Side-chain edits to a minibinder against a deazaflavin-dependent oxidoreductase

The target is a deazaflavin-dependent oxidoreductase of the nitroreductase family from Actinomycetota, or possibly one domain of it: MPPWAVGTVQGVDDRLVTRLAATRTIEITTIGRRSGQSVRIEIWWFHFENRFIITGTPGRRGWLANLRAEPRMTVHALGQDLPASARLVTDRAFRRRFFTQPNAEVGWYLSQSSLDELVDTAPMIEALLTT

The starting design is a minibinder of 70 residues: NEFRRRLERMTFRQLRELAERLLERIKNPGGRSRAERARDLREFYEAMTEFEAVQDELDSDDPSLRRRAQ

Predicted complex (target, then binder):
């Protein structure tokens, strides 16, 4: 069996996804909604339920405003520049499962806001890798 | 307070590195006392709060509002 048939269908970069899932701090580049220029920041992402999630505490977040205006973005991780698209995560059940994860990182969000406030109002997107 | 003033003088990279070190100590406390663990957690929360504030500056889409090197 030639292995190339396996790699070209759906398994491309499964190993990359596994390595990415082990990272927490990444960089993202968004397009400034007012200037049209690239804005690059460090931010956490989480691999959770087979999705790459970027979130923050409640409030106006420039990165969310930029991504709502232009959802195309670049993820900089593992020495690679990965094209991606942002999708809003609005499902309340998913958001509640996310913020009830038993880890120290999620503890910071809960130190800033109640669980109900995070579920209702926290900025949350899924980063969809488009390669 | 003195710790908050120190945070305000850090670069974005320094804030990230501090938050990561504090997170690692929180996850692996070793022989640290209850008081030391509480301080680590408080400092981690303060560092992450400042880190998010710097994100807001960098994401403002107005370079004149940035006060920190990355």
């Amino acid at each position: 069996m030639p292995p190339w048939a396996v790699g070209t269908v759906q398994g491309v970069d499964d190993r990359l996804v596994t390595r990415l899932a082990a990272t927490r701090t990444i960089e993202i580049t968004t397009i400034g909604r007012r200037s049209g220029q690239s804005v690059r920041i460090e931010i956490w992402w989480f691999h959770f339920e087979n999705r790459f999630i970027i979130t923050g505490t409640p409030g106006r977040r420039g990165w969310l405003a930029n991504l709502r205006a232009e959802p195309r973005m670049t993820v900089h991780a593992l020495g690679q520049d990965l094209p991606a698209s942002a999708r809003l995560v609005t499902d309340r059940a998913f958001r509640r499962r996310f913020f009830t994860q038993p880890n120290a990182e999620v503890g910071w969000y809960l130190s800033q806001s109640s669980l109900d406030e995070l579920v209702d109002t926290a900025p949350m997107i899924e980063a969809l890798l488009t390669t | 307070n003195e710790f908050r003033r120190r945070l305000e003088r850090m670069t974005f990279r320094q804030l990230r590195e501090l938050a990561e070190r504090l997170l690692e100590r929180i996850k692996n406390p070793g022989g640290r006392s209850r008081a030391e663990r509480a301080r680590d957690l408080r400092e981690f929360y303060e560092a992450m709060t400042e880190f998010e504030a710097v994100q807001d500056e960098l994401d403002s889409d107005d370079p004149s509002l940035r006060r920190r090197a990355q």

The site includes a target strand bearing I41, E42, I43 and W44, with T25 nearby. A helical stretch of the target contributes A104, E105, W108, S111 and Q112, and the remainder comes largely from its T57, R61, G62, W63 and the loop from G32 to S35. The binder meets this surface with its second and third helices and the loop that follows them. All structures and outcomes here are model predictions, and experiments might show otherwise. Each round edits the running best, initially the starting design.

The first round makes T49I in the third helix, and predicted binding is reduced. The threonine hydrogen-bonds to target W108 and Q112. Isoleucine is similarly branched and still rests against both, but it has no hydroxyl, which suggests that nonpolar contact is a poor substitute for those bonds. T49 stays.

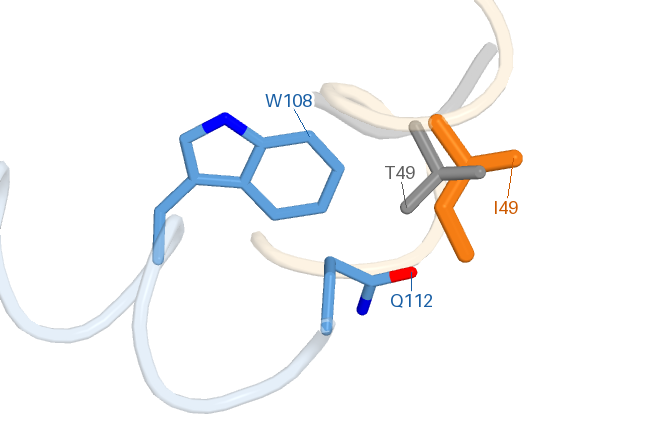
Binder edit T49I beside target W108 and Q112, with the old side chain in gray, the new one in orange and target residues in blue. In every panel, a dashed line is a polar contact in that particular model; the description keeps to bonds found in a majority of the models.

With E20T in the second helix and D56Q in the third, the design is much less likely to bind, by the model. Binder E20 hydrogen-bonds to target T25, whereas the shorter threonine finds no lasting partner. Binder D56 forms a salt bridge with target R61, whereas neutral glutamine only grazes that arginine and its neighbor R60. Binder E52 also stops packing against R61. Losing the charge pair is a plausible cause, although the two edits cannot be separated.

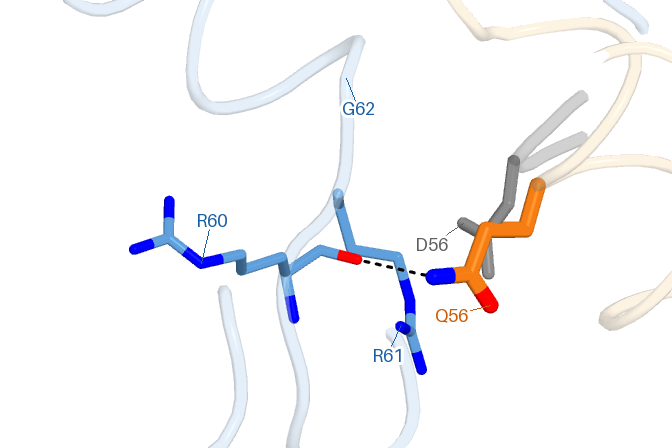
Binder edit D56Q with target R60, R61 and G62.

The next round pairs K27F in the second helix with Q55A in the third, and predicted binding is sharply reduced. In the running best, K27 makes a salt bridge with target E105, while Q55 hydrogen-bonds to the backbone of target E42 and lies against I43. Neither new side chain can supply those polar interactions. The model cannot place this variant reliably, so its contacts are unknown, as is each edit's share of the loss.

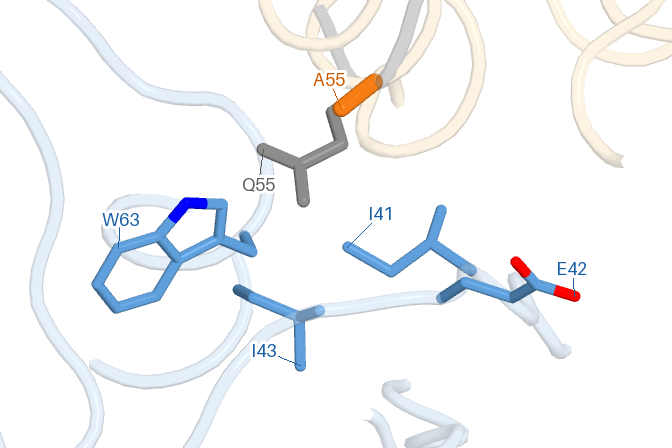
Binder edit Q55A, with the variant laid onto the earlier design's pose, near target I41, E42, I43 and W63.

Q55N, made alone, greatly reduces predicted binding. Asparagine keeps the amide on a chain one carbon shorter. It still bonds to the backbone of target E42, but leans on I41 in place of I43, and elsewhere binder E20 loses its bond to target T25. The shorter reach may force the binder to shift, though the contact changes look small for so large an effect.

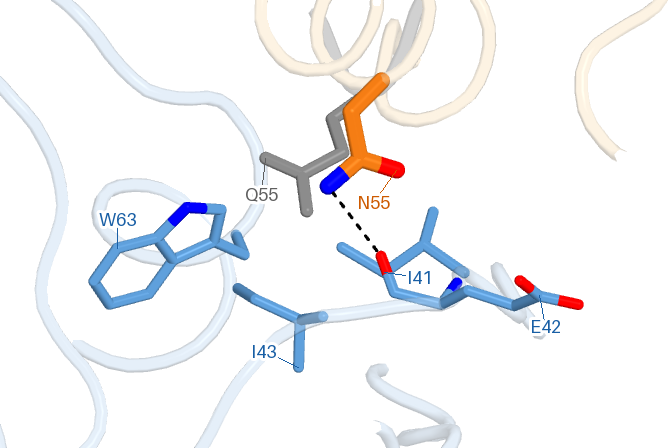
Binder edit Q55N among target I41, E42, I43 and W63.

E52Q, in the third helix, leaves the design less likely to bind, by the model. The glutamate hydrogen-bonds to the side chain and backbone of target T57, packs against T57, R61 and W108, and forms a salt bridge with R61. Glutamine preserves the hydrogen bonds but gives up the salt bridge and the packing against T57. Since the two side chains are nearly the same size, the missing charge is the likeliest explanation.

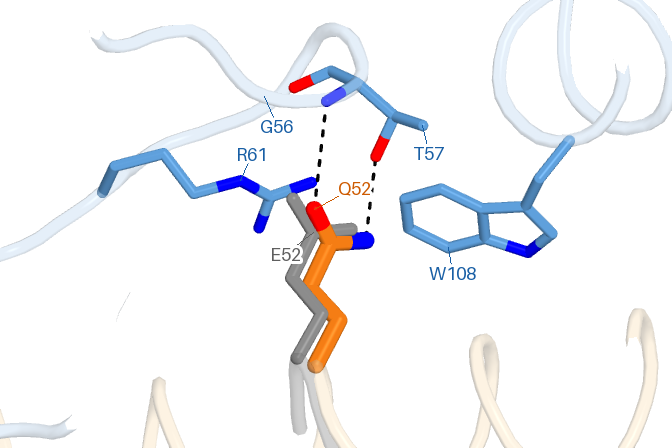
Binder edit E52Q with target G56, T57, R61 and W108.

The second helix then receives F12H, and predicted binding is improved. Phenylalanine lies against target I41 and E42. Histidine lets go of I41, stays against E42 and adds a hydrogen bond to its backbone. A ring with polar nitrogens appears to suit this accessible stretch of strand better than a hydrocarbon ring does. The design with H12 becomes the running best.

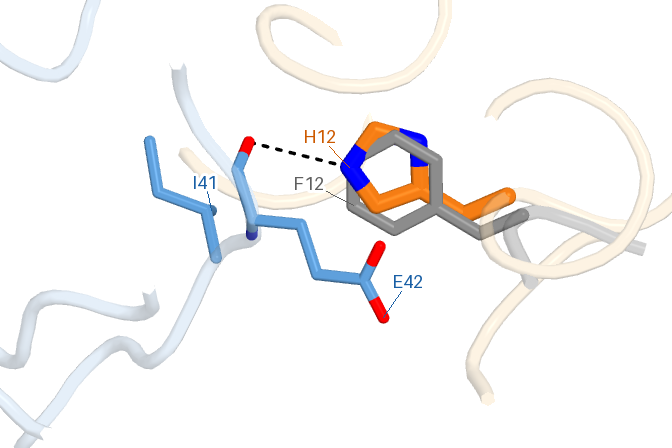
Binder edit F12H next to target I41 and E42.

F51Y, in the third helix, makes the design more likely to bind, by the model. Tyrosine retains the ring's contact with target E42, and its hydroxyl adds a hydrogen bond to that residue. Elsewhere, binder D59 gains a bond to the backbone of target G62, while binder E20 and F44 lose touch with target T25 and W44, respectively. The gain probably comes from adding a polar partner for E42 while keeping the ring in place. Y51 is carried forward.

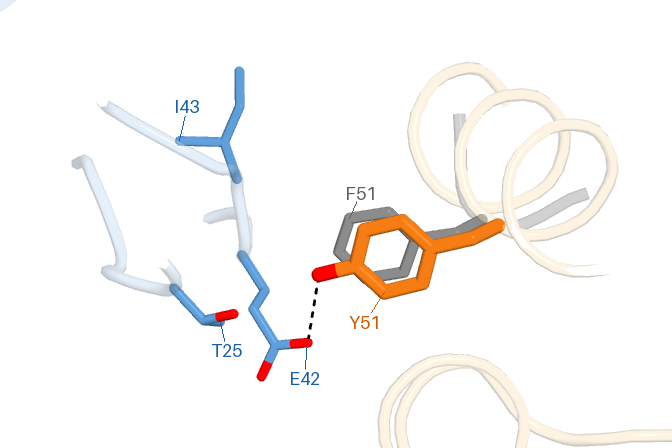
Binder edit F51Y with target T25, E42 and I43.

When L23F in the second helix is combined with Y45W in the third, predicted binding is greatly reduced. Binder L23 touches target E105. Binder Y45 lies across target G107, W108 and S111, and its backbone hydrogen-bonds to W108. Both replacements are larger and may crowd the target helix, but the variant has no dependable modelled position, and neither edit can be singled out.

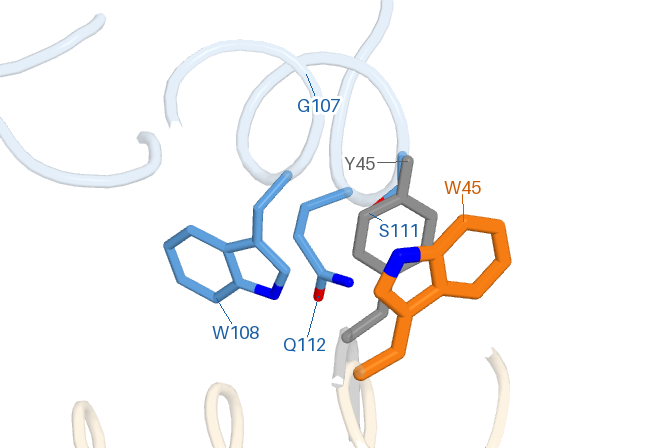
Binder edit Y45W near target G107, W108, S111 and Q112.

After Q55H, the design is far less likely to bind, by the model. Histidine keeps the bond to the backbone of target E42 but loses the packing that glutamine now makes against I41 and I43. Nearby, binder Y51 no longer packs against target E42, and binder E52 loses some of its hold on target T57 and R61. Taken with Q55N, this suggests that the position needs glutamine's length and flexibility as well as a hydrogen bond.

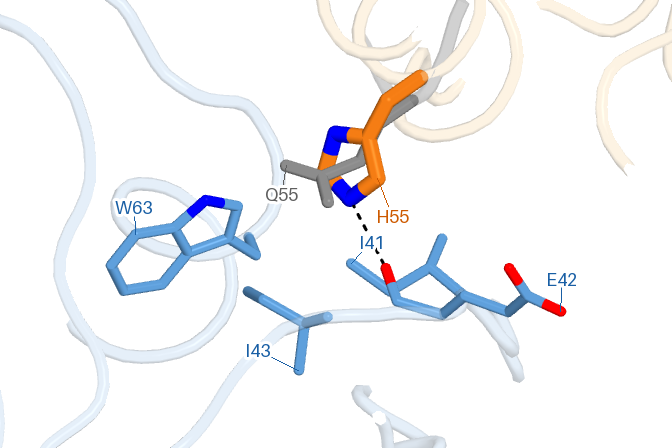
Binder edit Q55H among target I41, E42, I43 and W63.

R37Q, in the third helix, leaves predicted binding essentially unchanged. Neither arginine nor glutamine keeps up any contact with the target, so the lost charge has no evident role at the interface. The running best retains R37.

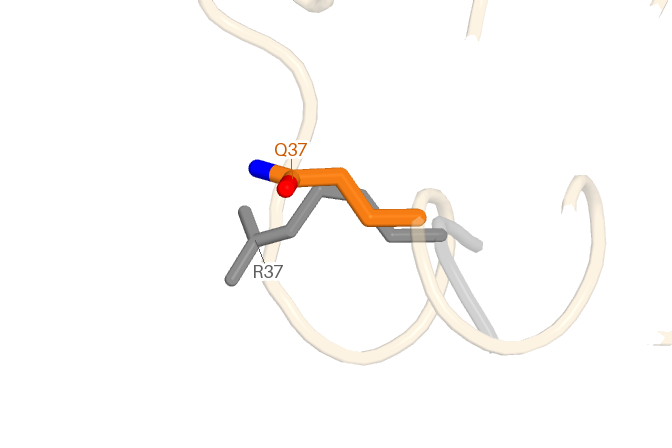
Binder edit R37Q, with no target residue close enough to draw.

Predicted binding is also about the same with A69P, in the loop at the binder's C terminus. Proline restricts the backbone, but like alanine it makes no lasting contact with the target here. Binder H12 stops packing against target E42, at no apparent cost. The edit is not kept from this round.

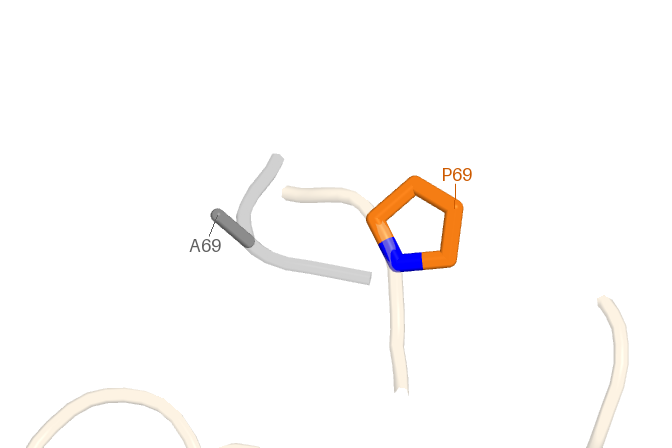
Binder edit A69P, with the old binder laid onto the new pose and no target residue near enough to draw.

The following round makes K27Y together with A69P, and predicted binding is improved. Lysine's salt bridge with target E105 gives way to a tyrosine that lies against A104 and E105, hydrogen-bonding to the backbone of the former and also to the latter. Binder F44 comes to rest on target W44 and E105 as well. P69 still has no steady partner and made little difference alone, so the gain probably belongs to Y27 and its combination of ring and hydroxyl. Both edits enter the running best.

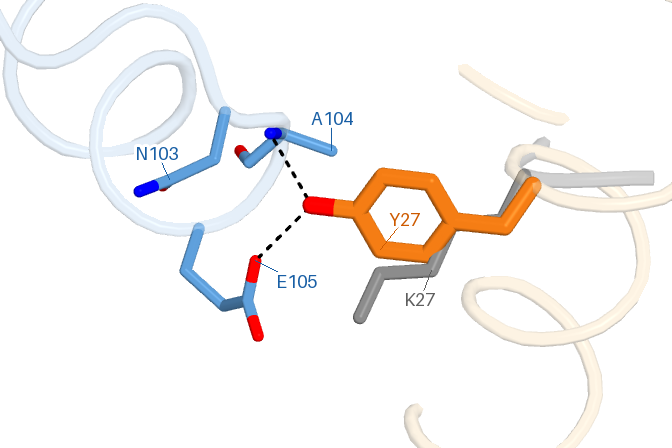
Binder edit K27Y beside target N103, A104 and E105.

With Y45Q, the design is about as likely to bind as the running best, by the model. Glutamine loses tyrosine's contact with target G107 but still lies against W108 and S111, and the bond from the binder's backbone to W108 persists. An aromatic ring therefore seems dispensable here. Y45 nevertheless stays, as the edit brings no clear gain.

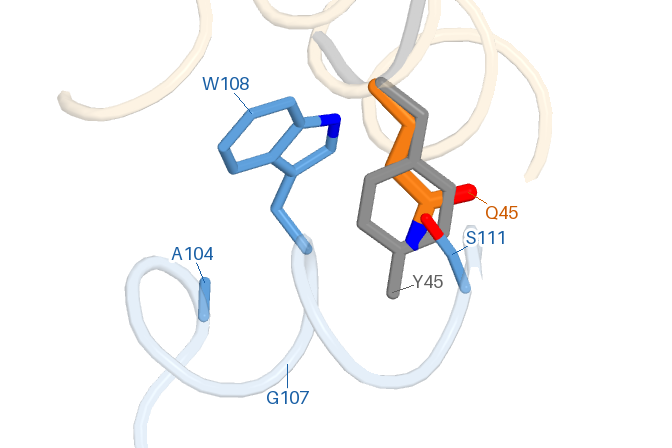
Binder edit Y45Q with target A104, G107, W108 and S111.

At the same position, Y45L sharply reduces predicted binding. The model finds no trustworthy placement, so it is unknown what becomes of tyrosine's contacts with target G107, W108 and S111. Loss of the ring cannot be the whole reason, given that glutamine is tolerated. Leucine may fit poorly because it branches closer to the backbone than glutamine does, or because it lacks a polar tip.

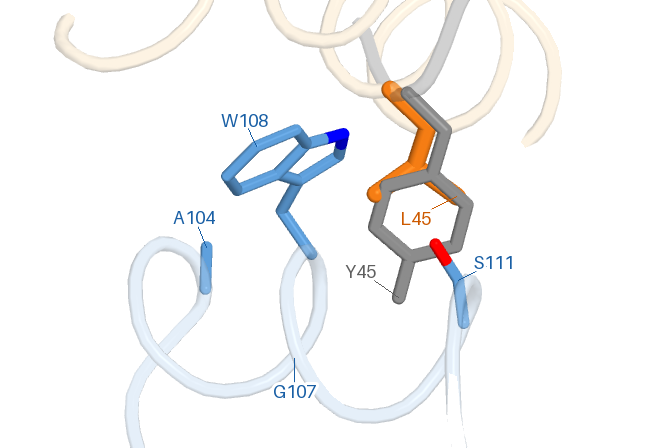
Binder edit Y45L with target A104, G107, W108 and S111.

M48W, in the third helix, makes the design much less likely to bind, by the model. Methionine rests against target W44 and W108, and so does the new tryptophan. However, binder F44 and Y51 lose their packing against target E105 and E42, respectively, and binder E52 loses its bond to the backbone of target T57. The rigid, bulky ring may hold its neighbors off the surface where flexible methionine lets them settle.

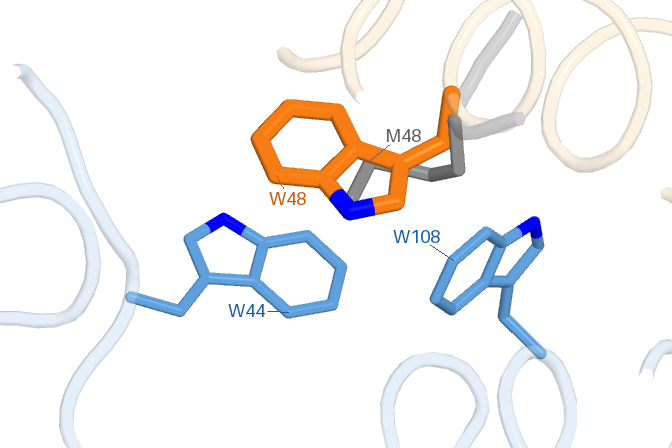
Binder edit M48W next to target W44 and W108.

Predicted binding is reduced when E52S is paired with D61Y, in the loop after the third helix. Serine touches only target W108, giving up glutamate's bonds to target T57 and R61. Binder D61 nestles against the target loop, hydrogen-bonding to the backbone of R33, R34 and S35 and to the S35 side chain, a setting well suited to a small carboxylate. Tyrosine instead bonds to target R60 and lies against R60, G62 and A65. Either edit could account for the decline.

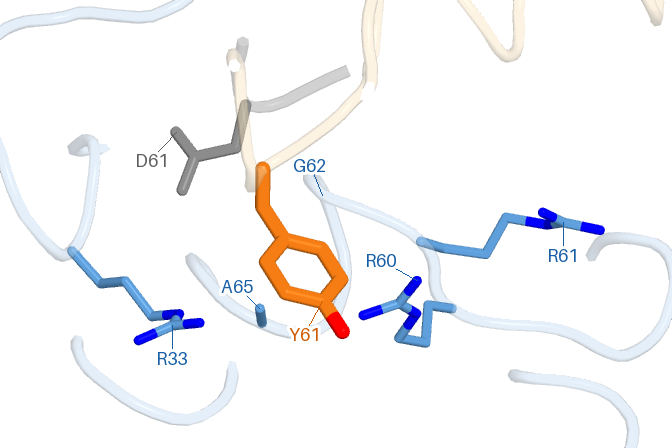
Binder edit D61Y, with the old binder laid onto the new pose, near target R33, R60, R61, G62 and A65.

Y51F restores the starting residue, and the design is less likely to bind, by the model. The ring still rests on target E42, but its hydrogen bond is gone. Binder E20 regains its bond to target T25, while binder F44 parts from target E105. This reversal supports the inference that the tyrosine hydroxyl matters.

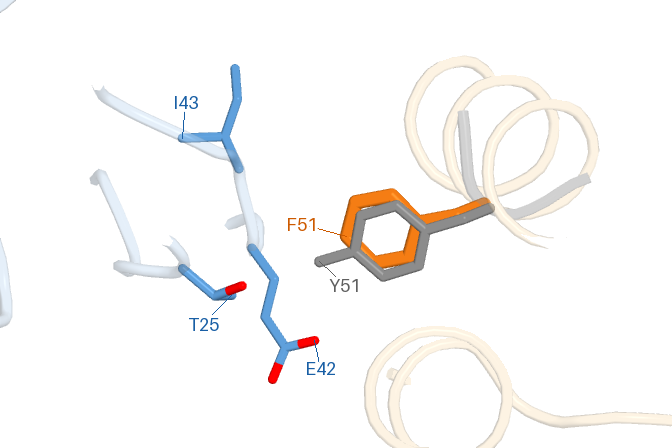
Binder edit Y51F with target T25, E42 and I43.

M48E and T49N change adjacent residues of the third helix, and predicted binding is greatly reduced. Binder M48 lies against target W44 and W108, and binder T49 bonds to target W108 and Q112. The variant cannot be positioned with any certainty. Burying a charge against two tryptophans would probably be costly, but asparagine may also miss threonine's bonds, and this round cannot distinguish the two.

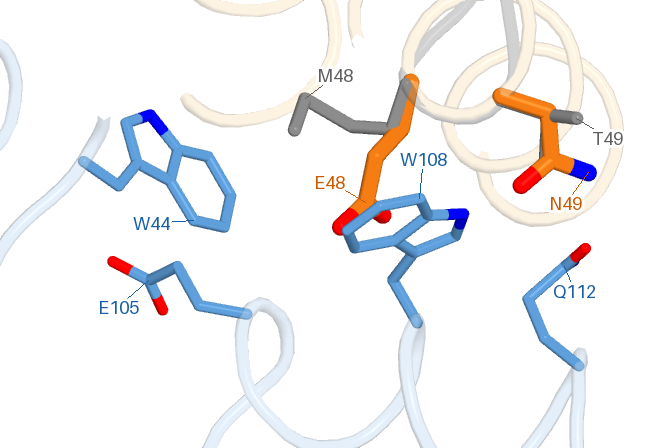
Binder edits M48E and T49N, with the variant laid onto the earlier design's pose, near target W44, E105, W108 and Q112.

The best design overall carries F12H, K27Y, F51Y and A69P. By the model, it is far more likely to bind than the starting design, and its interface is predicted with confidence.

Its sequence is: NEFRRRLERMTHRQLRELAERLLERIYNPGGRSRAERARDLREFYEAMTEYEAVQDELDSDDPSLRRRPQ

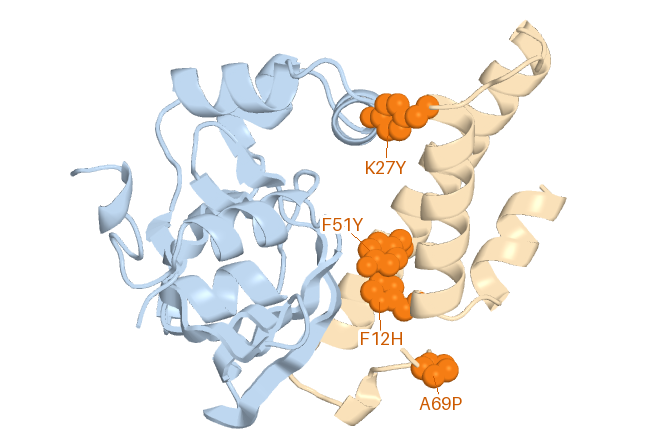
The whole final complex, with the target in pale blue, the binder in pale orange and the side chains changed by F12H, K27Y, F51Y and A69P as orange spheres.

Against this target, the predictions favor side chains that both pack and offer a polar group. On the binder, that means histidine at 12 and tyrosine at 51 around target E42, tyrosine at 27 against target A104 and E105, and glutamine at 55 along the target strand. Near target W108, they favor flexible methionine at binder position 48, hydrogen-bonding threonine at 49, and tyrosine or glutamine at 45. Acidic residues at binder positions 52 and 56 complement target R61, with the more direct evidence at 52. Binder R16 pairs with target E42, and binder D59 and D61 bond to the target backbone, although none of these three is tested alone.

The predictions disfavor removing the charge at binder position 52 or the hydroxyl at 49 or 51, and placing asparagine or histidine at 55, leucine at 45 or tryptophan at 48. Extra bulk at 23 and 45 and a charge at 48 also look unfavorable, but that evidence comes only from paired edits.